The target was the acylphosphatase of Azovibrio restrictus, a small enzyme that hydrolyses acyl phosphates, with the sequence MKSETMHLLISGLVQGVGYRASLQREATARHIEGWVRNLASGQVEALVCGTPFAIDSLLDWARQGPPGARVDEIGCEPSSASVPPGYGFQVHPSP
The binder was an antibody Fv, and its starting heavy chain (HC) and light chain (LC) variable domains were VH: QVQLTESGPGLVAPSQSLSITCTVSGFSMDIPLTHWVRQPPGKGLEWLVVIGDGGIPTYNSALKSRLSISKDNSKSQVFLKMNSLQTDDTAMYYCARGFSMLYWGQGTTLTVSS VL: DIELTQSPATLSVTPGDSVSLSCRASQSIRLEVHWYQQKSHESPRLLIKYWNSRLSGIPSRFSGSGSGTDFTLSINSVETEDFGMYFCQQSLKIKDTFGGGTKLEIK

In silico complex, binder last:
């Protein structure tokens, strides 16, 4: 199956609730590579690379997030960015 | 392969309550989001509610006071309840799964009539 | 909540015609629009996700375009199996919404 890359921008009460660690765990379980980070705006930003099915499954989880999160919006756009093969799924520092 | 099956009462009198069940099978990696969507005869689709594994639902604002959703993960079932039924609640009721609603059941018809 | 307005409500065509179905959002939904086909007495079927991504097995005569508030589903050379209802849906806001639908029918 061919991989695709999506850029995510997640809004709501999504920082300080374990969202990044949970997303890392869920992405890793689905063999999705990429990264996640907090933004100063209060949003969570991610780059996700995997099969269309795996990404759809991850987005299914991401709409709810971990306990304590309130997800209001998920922006999801195709991206030409990439990570090296074998990168795994990493939590990145805030910009 | 993912399969969804709705089951419900078929015919209900006005002012009574609807209770319908969505049974999910066949998915090796659990997809937590389940939606309910309805379609009155000859009309469009109306999204009702979504619930995930955390059990915290998000409801259509216009219908929130009449809707209740719950789940039993051990039976892979999601339950929709709607109170105070009126004739304009007559519709096909679907469950659907996935962020982009890739998986749909066949639907169950509810007729609200005296 | 985001409203989606689909036009036209009905589109009567002959097989072989090419058509465009419009979906307009009440506020920007960026690229977060999805298109469904529903044939008579069937459940909706996802055709296109994220404005222009066709699902596996969907014929190439179906394509999506647009951004922001204005989106189009195009069908090049309509075939007899294409008649039915078409719905757009937004996923930017967690409270999903559907457009009212466009009926594609034989002339």
């Amino acid at each position: 199956m061919k991989s695709e890359t999506m850029h995510l921008l997640i809004s709501g009460l999504v920082q300080g609730v374990g969202y990044r660690a949970s997303l890392q765990r869920e992405a890793t379980a689905r063999h999705i590579e990429g990264w996640v980070r907090n933004l100063a705006s209060g949003q969570v930003e991610a780059l996700v690379c995997g099969t269309p099915f795996a990404i759809d499954s991850l987005l299914d989880w991401a709409r709810q997030g971990p306990p304590g999160a309130r997800v209001d919006e998920i922006g999801c756009e195709p991206s030409s960015a990439s990570v090296p093969p074998g990168y795994g799924f990493q939590v990145h520092p805030s910009p | 392969q993912v399969q969804l099956t709705e089951s419900g009462p078929g015919l209900v009198a006005p002012s009574q309550s609807l209770s319908i069940t969505c049974t999910v099978s066949g998915f090796s990696m659990d997809i937590p989001l389940t939606h309910w969507v309805r379609q009155p005869p000859g009309k469009g689709l109306e999204w009702l509610v979504v619930i995930g594994d955390g059990g915290i639902p998000t409801y259509n604002s216009a219908l929130k006071s009449r809707l209740s959703i719950s789940k039993d993960n051990s039976k892979s079932q999601v339950f929709l309840k709607m109170n105070s039924l009126q004739t304009d609640d007559t519709a096909m009721y679907y469950c659907a799964r996935g962020f982009s609603m890739l998986y749909w059941g066949q639907g169950t018809t509810l007729t609200v009539s005296s | 909540d985001i409203e989606l307005t689909q036009s036209p409500a009905t589109l009567s065509v002959t097989p072989g015609d090419s058509v465009s179905l419009s979906c307009r959002a009440s506020q920007s939904i960026r690229l977060e629009v999805h298109w469904y086909q529903q044939k008579s007495h069937e459940s909706p079927r996802l055709l296109i996700k994220y404005w222009n991504s066709r699902l596996s097995g969907i014929p190439s005569r179906f394509s999506g375009s647009g951004s922001g508030t204005d989106f189009t589903l195009s069908i090049n050379s309509v075939e007899t199996e294409d008649f039915g209802m078409y719905f757009c849906q937004q996923s930017l806001k967690i409270k999903d919404t559907f457009g009212g639908g466009t009926k594609l029918e034989i002339k």

Residues are numbered sequentially along each chain as shown; those without an HC or LC label belong to the target. All structures and all binding outcomes described here were computed from predicted complexes, and none was measured.

The starting binder was modelled against a helix and neighbouring strands. HC Leu33 hydrogen-bonded through its backbone to Asp60 and packed on Asp60 and Arg63, HC Phe99 covered Leu59, Arg63 and Ile74, and HC Ser100 hydrogen-bonded to Asp56. The light chain lay along the strands: LC Glu32 reached the backbone of Cys76, LC Tyr50 packed on Met6 and Cys76, LC Trp51 on Pro78, and LC Leu31 on Glu77. In CDR-L3, LC Leu92 and LC Ile94 paired backbone to backbone with Ile74 and Asp72, LC Lys93 formed a salt bridge with Glu73, and LC Asp96 formed one with Arg63. The surface is thus rich in charge, with acidic residues on both the helix and the strands and Arg63 between them.

The first candidate was HC D30G / LC I94Y, and its predicted binding was far weaker than that of the parent sequence, which was retained. HC Asp30, in CDR-H1, had made no steady contact, whereas LC Ile94 packed on Arg63, Val71, Asp72 and Ile74. The variant complex was not predicted with confidence, so its contacts could not be compared. The bulk of tyrosine at the closely packed LC position may have been responsible, but the two changes were not separated.

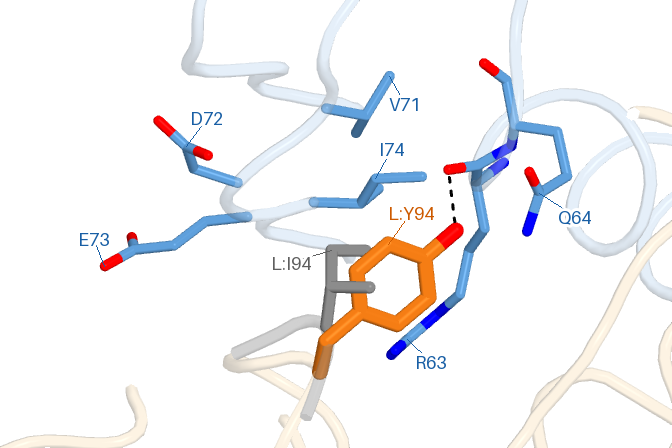
LC I94Y, with the old side chain in gray, the new one in orange and target residues Arg63, Gln64, Val71, Asp72, Glu73 and Ile74 in blue. The close-ups each come from a single predicted structure, whose polar contacts are dashed; only those that persist from model to model count as bonds in the text.

Our calculations indicated that HC P32Y / LC E32N strongly favored complex formation with the target, and both changes were carried into the parent sequence. In CDR-H1, HC Pro32 had come only marginally near Asp60; HC Tyr32 packed against it. In CDR-L1, LC Asn32 kept the side-chain hydrogen bond to the backbone of Cys76 but gave up the packing of LC Glu32 on Gly75 and Cys76. Removal of a negative charge from an edge that includes Glu73 and Glu77 may have helped, although the shares of the two changes are unknown.

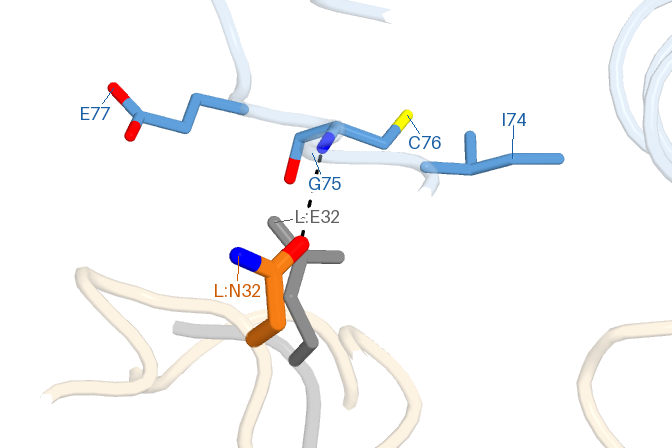
LC E32N beside target residues Ile74, Gly75, Cys76 and Glu77.

HC L102A / LC S91N appeared beneficial to predicted binding, and the pair joined the parent sequence. HC position 102, in CDR-H3, had no steady contact before or after, and LC position 91, in CDR-L3, stayed at the margin of Ile74. The one recorded gain was indirect: LC Asn32 now also hydrogen-bonded to the backbone of Ile74. The contacts offer only a partial explanation, and neither change can be credited alone.

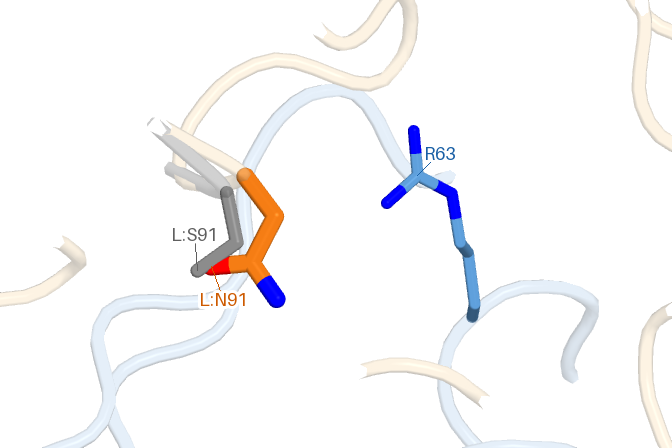
LC S91N, drawn with target residue Arg63.

In the LC I94V variant, the binder's predicted hold on the target was essentially unchanged, and the parent sequence stood. LC Ile94 had packed on Arg63 and paired backbone to backbone with Asp72. LC Val94 preserved that pairing and packed on Arg63, Val71 and Asp72. Both side chains are compact, branched and nonpolar, which probably explains why one substituted for the other.

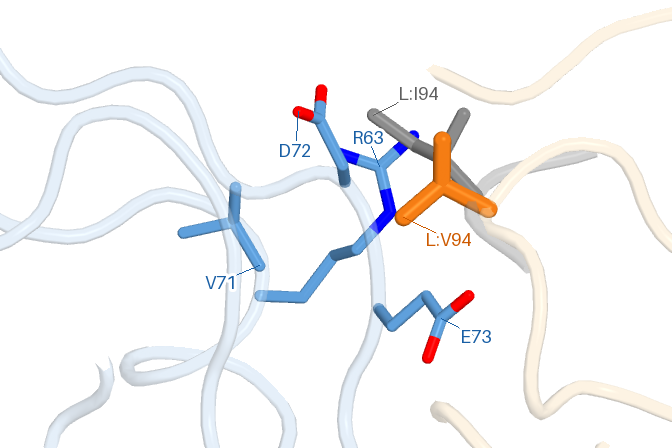
LC I94V with target residues Arg63, Val71, Asp72 and Glu73.

Variant LC N32M was tested next; its predicted affinity decreased greatly relative to the parent sequence, and it was not adopted. The side chain of LC Asn32 had hydrogen-bonded to the backbones of Ile74 and Cys76 while packing on Gly75. LC Met32 packed on Gly75 and Cys76 but made neither hydrogen bond. Because this was a single change, the likely reason is that a nonpolar side chain could not replace those polar contacts.

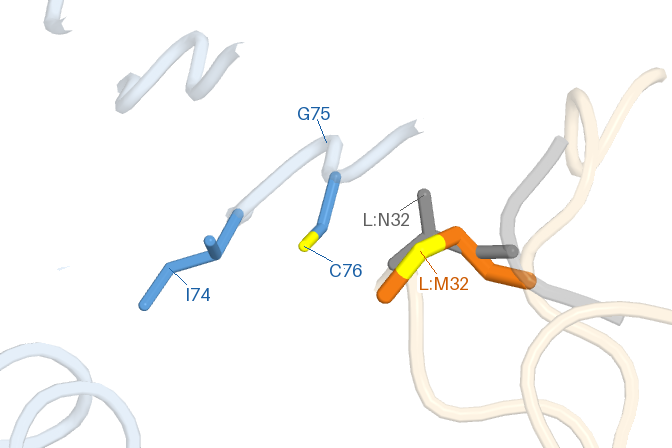
LC N32M beside target residues Ile74, Gly75 and Cys76.

As far as predicted binding to the target went, HC A102K / LC R30K was neutral, and the parent sequence was kept. HC Lys102 made no steady contact, like the alanine it replaced. In CDR-L1, LC Arg30 had formed a salt bridge with Glu77, whereas LC Lys30 lay only loosely near Leu9, Glu73 and Gly75. The positive charge was retained near an acidic patch, which may have softened the loss of the salt bridge.

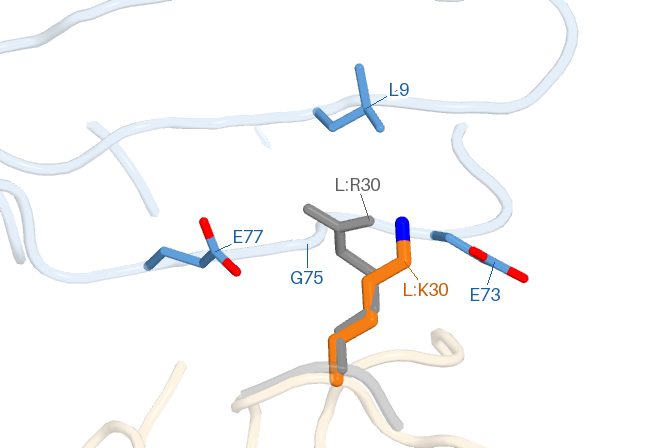
LC R30K, introduced together with HC A102K, near target residues Leu9, Glu73, Gly75 and Glu77.

The next candidate was LC L31Y / LC D96E, whose predicted binding was on par with that of the parent sequence, so neither change was kept. LC Tyr31, in CDR-L1, packed on Glu77 as LC Leu31 had. LC Asp96, in CDR-L3, no longer held a steady contact in the parent sequence, and LC Glu96 made none either. Elsewhere, HC Leu33 packed on Gln64 and HC Asp53 hydrogen-bonded to it through its backbone, with no predicted benefit. The conserved contact at LC position 31 fits the small effect.

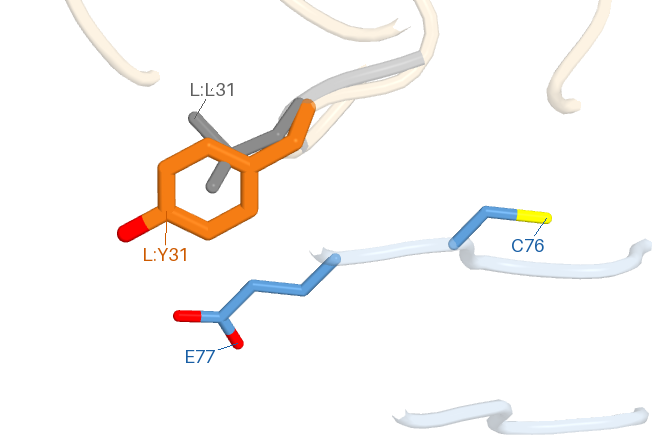
LC L31Y with target residues Cys76 and Glu77.

Our calculations indicated that LC K95F was neutral toward complex formation with the target, and the parent sequence was unaltered. This CDR-L3 residue had no steady contact as lysine and gained none as phenylalanine. Its side chain was therefore probably not part of the working interface, despite the large change in character.

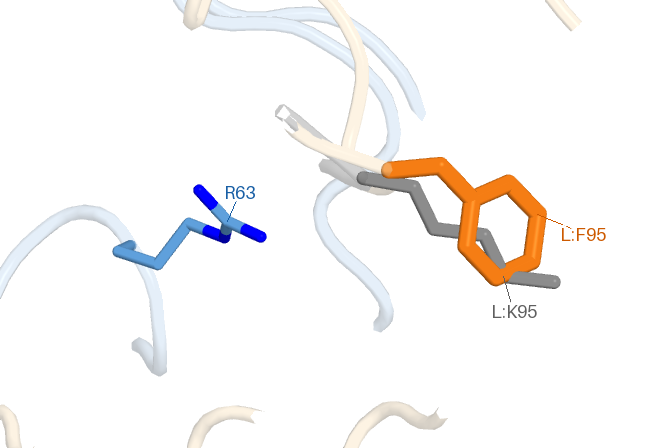
LC K95F, drawn with target residue Arg63.

HC Y32F / LC L31F appeared inconsequential for predicted binding, and the parent sequence remained in place. HC Tyr32 had packed on Asp60; HC Phe32 turned to Phe53 and Ser57 instead. LC Phe31 still packed on Glu77. Two salt bridges, LC Arg30 with Glu77 and LC Lys49 with Asp56, were absent from this model. New nonpolar packing may have offset these losses.

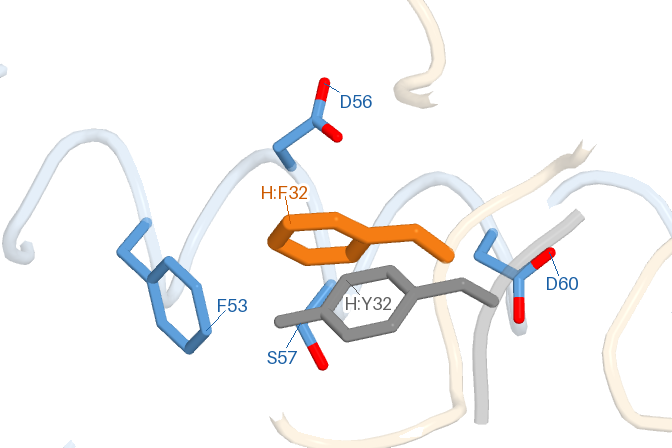
HC Y32F beside target residues Phe53, Asp56, Ser57 and Asp60.

In the HC G98Y / LC K93Y variant, the binder's predicted hold on the target was much weaker, and the parent sequence was retained. HC Gly98, in CDR-H3, had lain at the edge of Asp60, while HC Tyr98 packed on Phe53, Asp56 and Ser57. LC Tyr93 still packed on Glu73 but lost the salt bridge made by LC Lys93. HC Leu33 also lost its backbone hydrogen bond to Asp60 and its packing on Arg63, and LC Asn32 its packing on Gly75. The bulk added at HC position 98 may have disturbed its surroundings, but the changes were not tested apart.

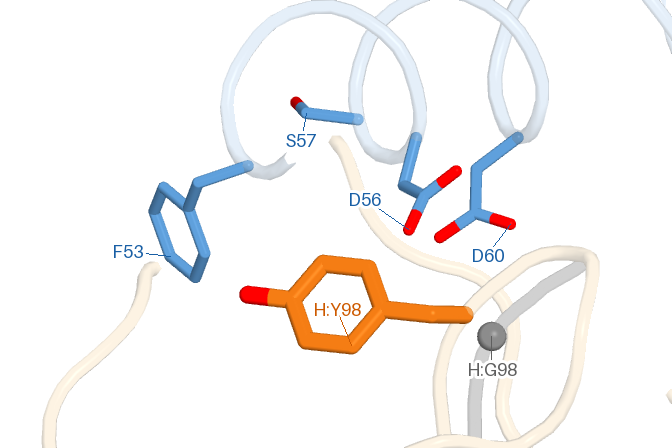
HC G98Y with target residues Phe53, Asp56, Ser57 and Asp60.

Variant LC R30K was then examined on its own; its predicted affinity matched that of the parent sequence, which was not updated. As before, the salt bridge between LC Arg30 and Glu77 gave way to loose proximity to Leu9, Glu73 and Gly75. Tested singly, the change suggests that this salt bridge contributed little to the prediction as long as a positive charge remained.

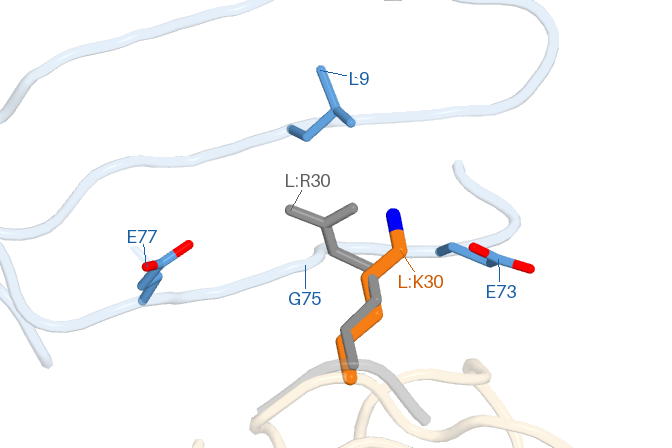
LC R30K as a single change, near target residues Leu9, Glu73, Gly75 and Glu77.

As far as predicted binding to the target went, HC F27I / HC L33K was neutral, and the parent sequence persisted. Both residues are in CDR-H1. HC Ile27 gained packing on Phe53. HC Lys33 kept the backbone hydrogen bond to Asp60 and added one from its side chain to the backbone of Asp60, but no longer packed on Arg63. The salt bridges of LC Lys49 with Asp56 and LC Lys93 with Glu73 were lost, as was the pairing of LC Ile94 with Asp72. Local gains were plausibly cancelled by these losses.

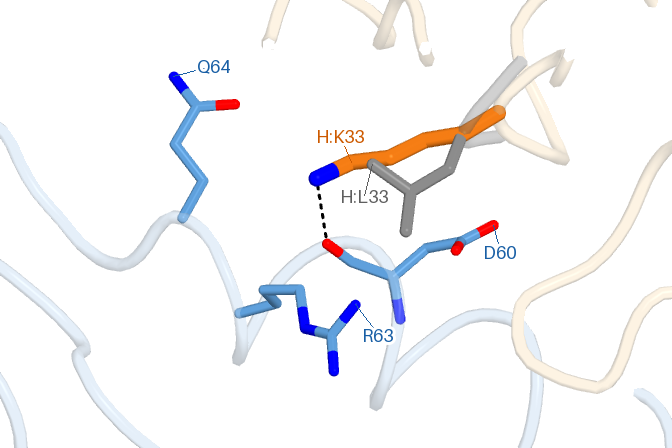
HC L33K beside target residues Asp60, Arg63 and Gln64.

The HC G54P / HC F99Y candidate followed, and its predicted binding was weaker than that of the parent sequence, so it was set aside. In CDR-H2, HC Gly54 had made a backbone hydrogen bond to Gln64; HC Pro54 only grazed that residue. In CDR-H3, HC Tyr99 kept its packing on Leu59 and Arg63 and its backbone hydrogen bond to Asp60, but lost contact with Ile74. The added polarity of tyrosine may have suited the nonpolar Ile74 less well, though the proline could equally account for the result.

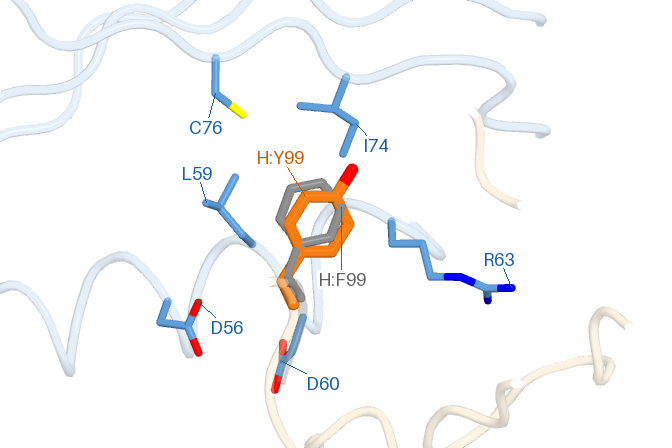
HC F99Y with target residues Asp56, Leu59, Asp60, Arg63, Ile74 and Cys76.

Our calculations indicated that HC Y32M / LC Y50W strongly disfavored complex formation with the target, and the parent sequence was maintained. HC Met32 exchanged packing on Asp60 for packing on Phe53. LC Trp50, in CDR-L2, kept the contacts of LC Tyr50 with Met6, Cys76 and Pro78 and added Leu59. The salt bridge between LC Lys49 and Asp56 disappeared, but it had also been missing from variants with unchanged predictions. The contacts therefore do not explain the size of the drop.

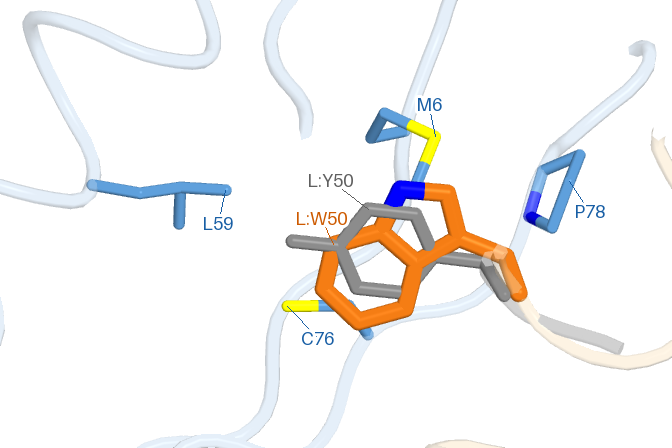
LC Y50W beside target residues Met6, Leu59, Cys76 and Pro78.

HC L33M / HC D53E appeared inconsequential for predicted binding, and neither change was taken up. HC Met33 still packed on Asp60 and Arg63 but lost the backbone hydrogen bond to Asp60. In CDR-H2, HC Asp53 had only brushed Gln64; HC Glu53 formed a salt bridge with Arg30 and a backbone hydrogen bond to Asp60. Its negative charge also sat close to that of Asp60, a repulsion that may have offset the gain.

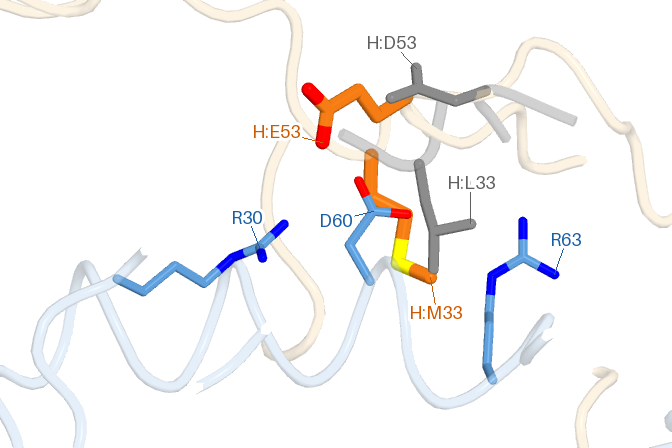
HC L33M and HC D53E with target residues Arg30, Asp60 and Arg63.

In the HC Y32K variant, the binder's predicted hold on the target was about the same, and the parent sequence was left as it was. The packing of HC Tyr32 on Asp60 was lost, and the new lysine lay close to the like-charged Arg30. LC Lys49 also lost its salt bridge with Asp56. The contacts alone would suggest some harm, so the neutral prediction is not fully explained.

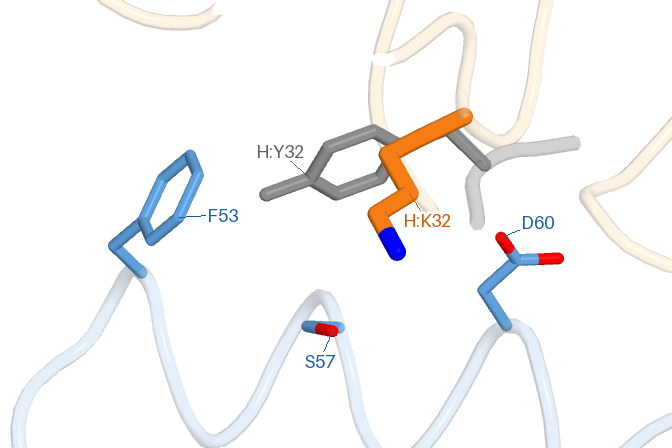
HC Y32K near target residues Phe53, Ser57 and Asp60.

Variant HC D53R was a single change in CDR-H2; its predicted affinity increased relative to the parent sequence, and it was carried forward. HC Asp53 had barely met Gln64. HC Arg53 packed on Trp61 and Gln64, made a backbone hydrogen bond to Gln64, and hydrogen-bonded through its side chain to the backbone of Gly65. HC Phe99 shifted its packing from Leu59 to Asp60, and LC Arg30 gained packing on Leu9. The longer, positively charged side chain probably helped by reaching a surface that aspartate could not.

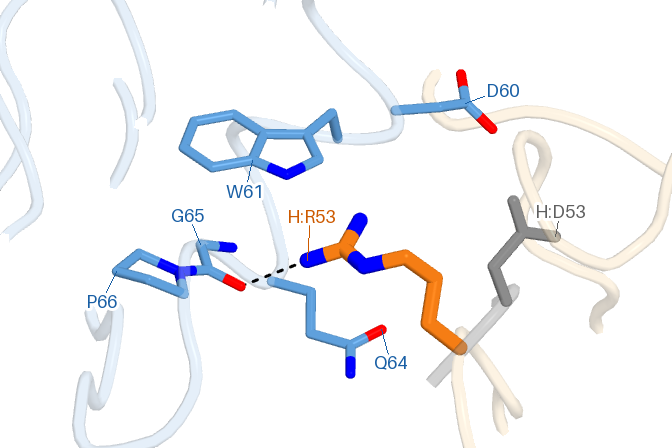
HC D53R beside target residues Asp60, Trp61, Gln64, Gly65 and Pro66.

As far as predicted binding to the target went, LC L92I / LC K93S was neutral, and the parent sequence was again retained. LC Ile92 kept the backbone pairing with Ile74 but packed on Gly75 rather than Glu73. LC Ser93 lost the salt bridge with Glu73 and lay only near Asp72 and Glu73. LC Trp51 no longer packed on Pro78, while HC Thr58 gained a hydrogen bond to Arg63 and HC Phe99 regained packing on Leu59. These gains may have balanced the losses.

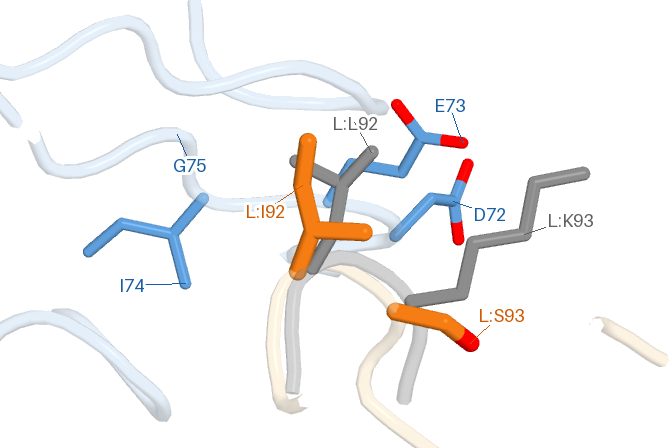
LC L92I and LC K93S with target residues Asp72, Glu73, Ile74 and Gly75.

The best design was therefore the HC D53R sequence, which also carried HC P32Y, HC L102A, LC E32N and LC S91N. Its predicted binding was far stronger than that of the starting binder, and its modelled interface was confident. Its sequence was VH: QVQLTESGPGLVAPSQSLSITCTVSGFSMDIYLTHWVRQPPGKGLEWLVVIGRGGIPTYNSALKSRLSISKDNSKSQVFLKMNSLQTDDTAMYYCARGFSMAYWGQGTTLTVSS VL: DIELTQSPATLSVTPGDSVSLSCRASQSIRLNVHWYQQKSHESPRLLIKYWNSRLSGIPSRFSGSGSGTDFTLSINSVETEDFGMYFCQQNLKIKDTFGGGTKLEIK

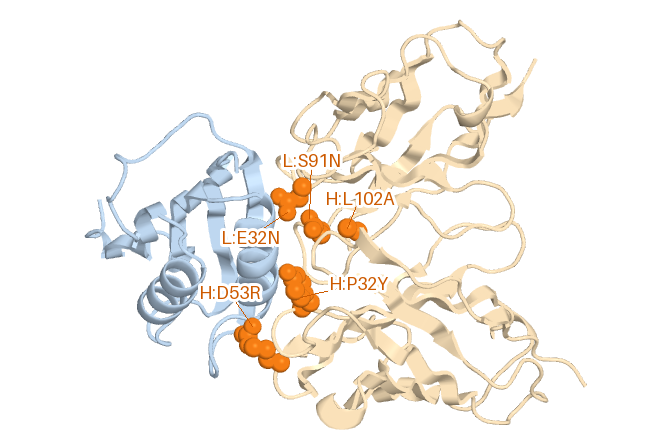
The whole final complex, with the target in pale blue, the binder in pale orange and the side chains that differ from the start as orange spheres.

Taken together, the predictions favored a binder that gripped the helix around Asp60 to Gln64 with its heavy chain and lined the strands from Asp72 to Pro78 with its light chain. The clearest requirement was at LC position 32, where a small polar side chain able to hydrogen-bond to the backbones of Ile74 and Cys76 was favored and methionine was strongly disfavored. At HC position 53, a long, positively charged side chain that reached Trp61, Gln64 and Gly65 was favored over aspartate; glutamate, tested only alongside HC L33M, brought no gain. At LC position 94, a compact branched side chain sufficed, and tyrosine is best avoided, with the caveat that it was tested only in a pair.

Other positions were more permissive. LC position 30 accepted arginine or lysine, and LC position 31 accepted leucine or, in paired changes, an aromatic residue. HC position 32 tolerated tyrosine, lysine and, in a pair, phenylalanine, so its packing on Asp60 did not appear essential. The salt bridge of LC Lys93 with Glu73 also seemed dispensable, since serine was tolerated there alongside LC L92I. Caution is advised at HC Gly54, HC Gly98, HC Phe99 and LC Tyr50: changes there accompanied weaker predictions, but always in pairs, so the residue responsible remains unresolved.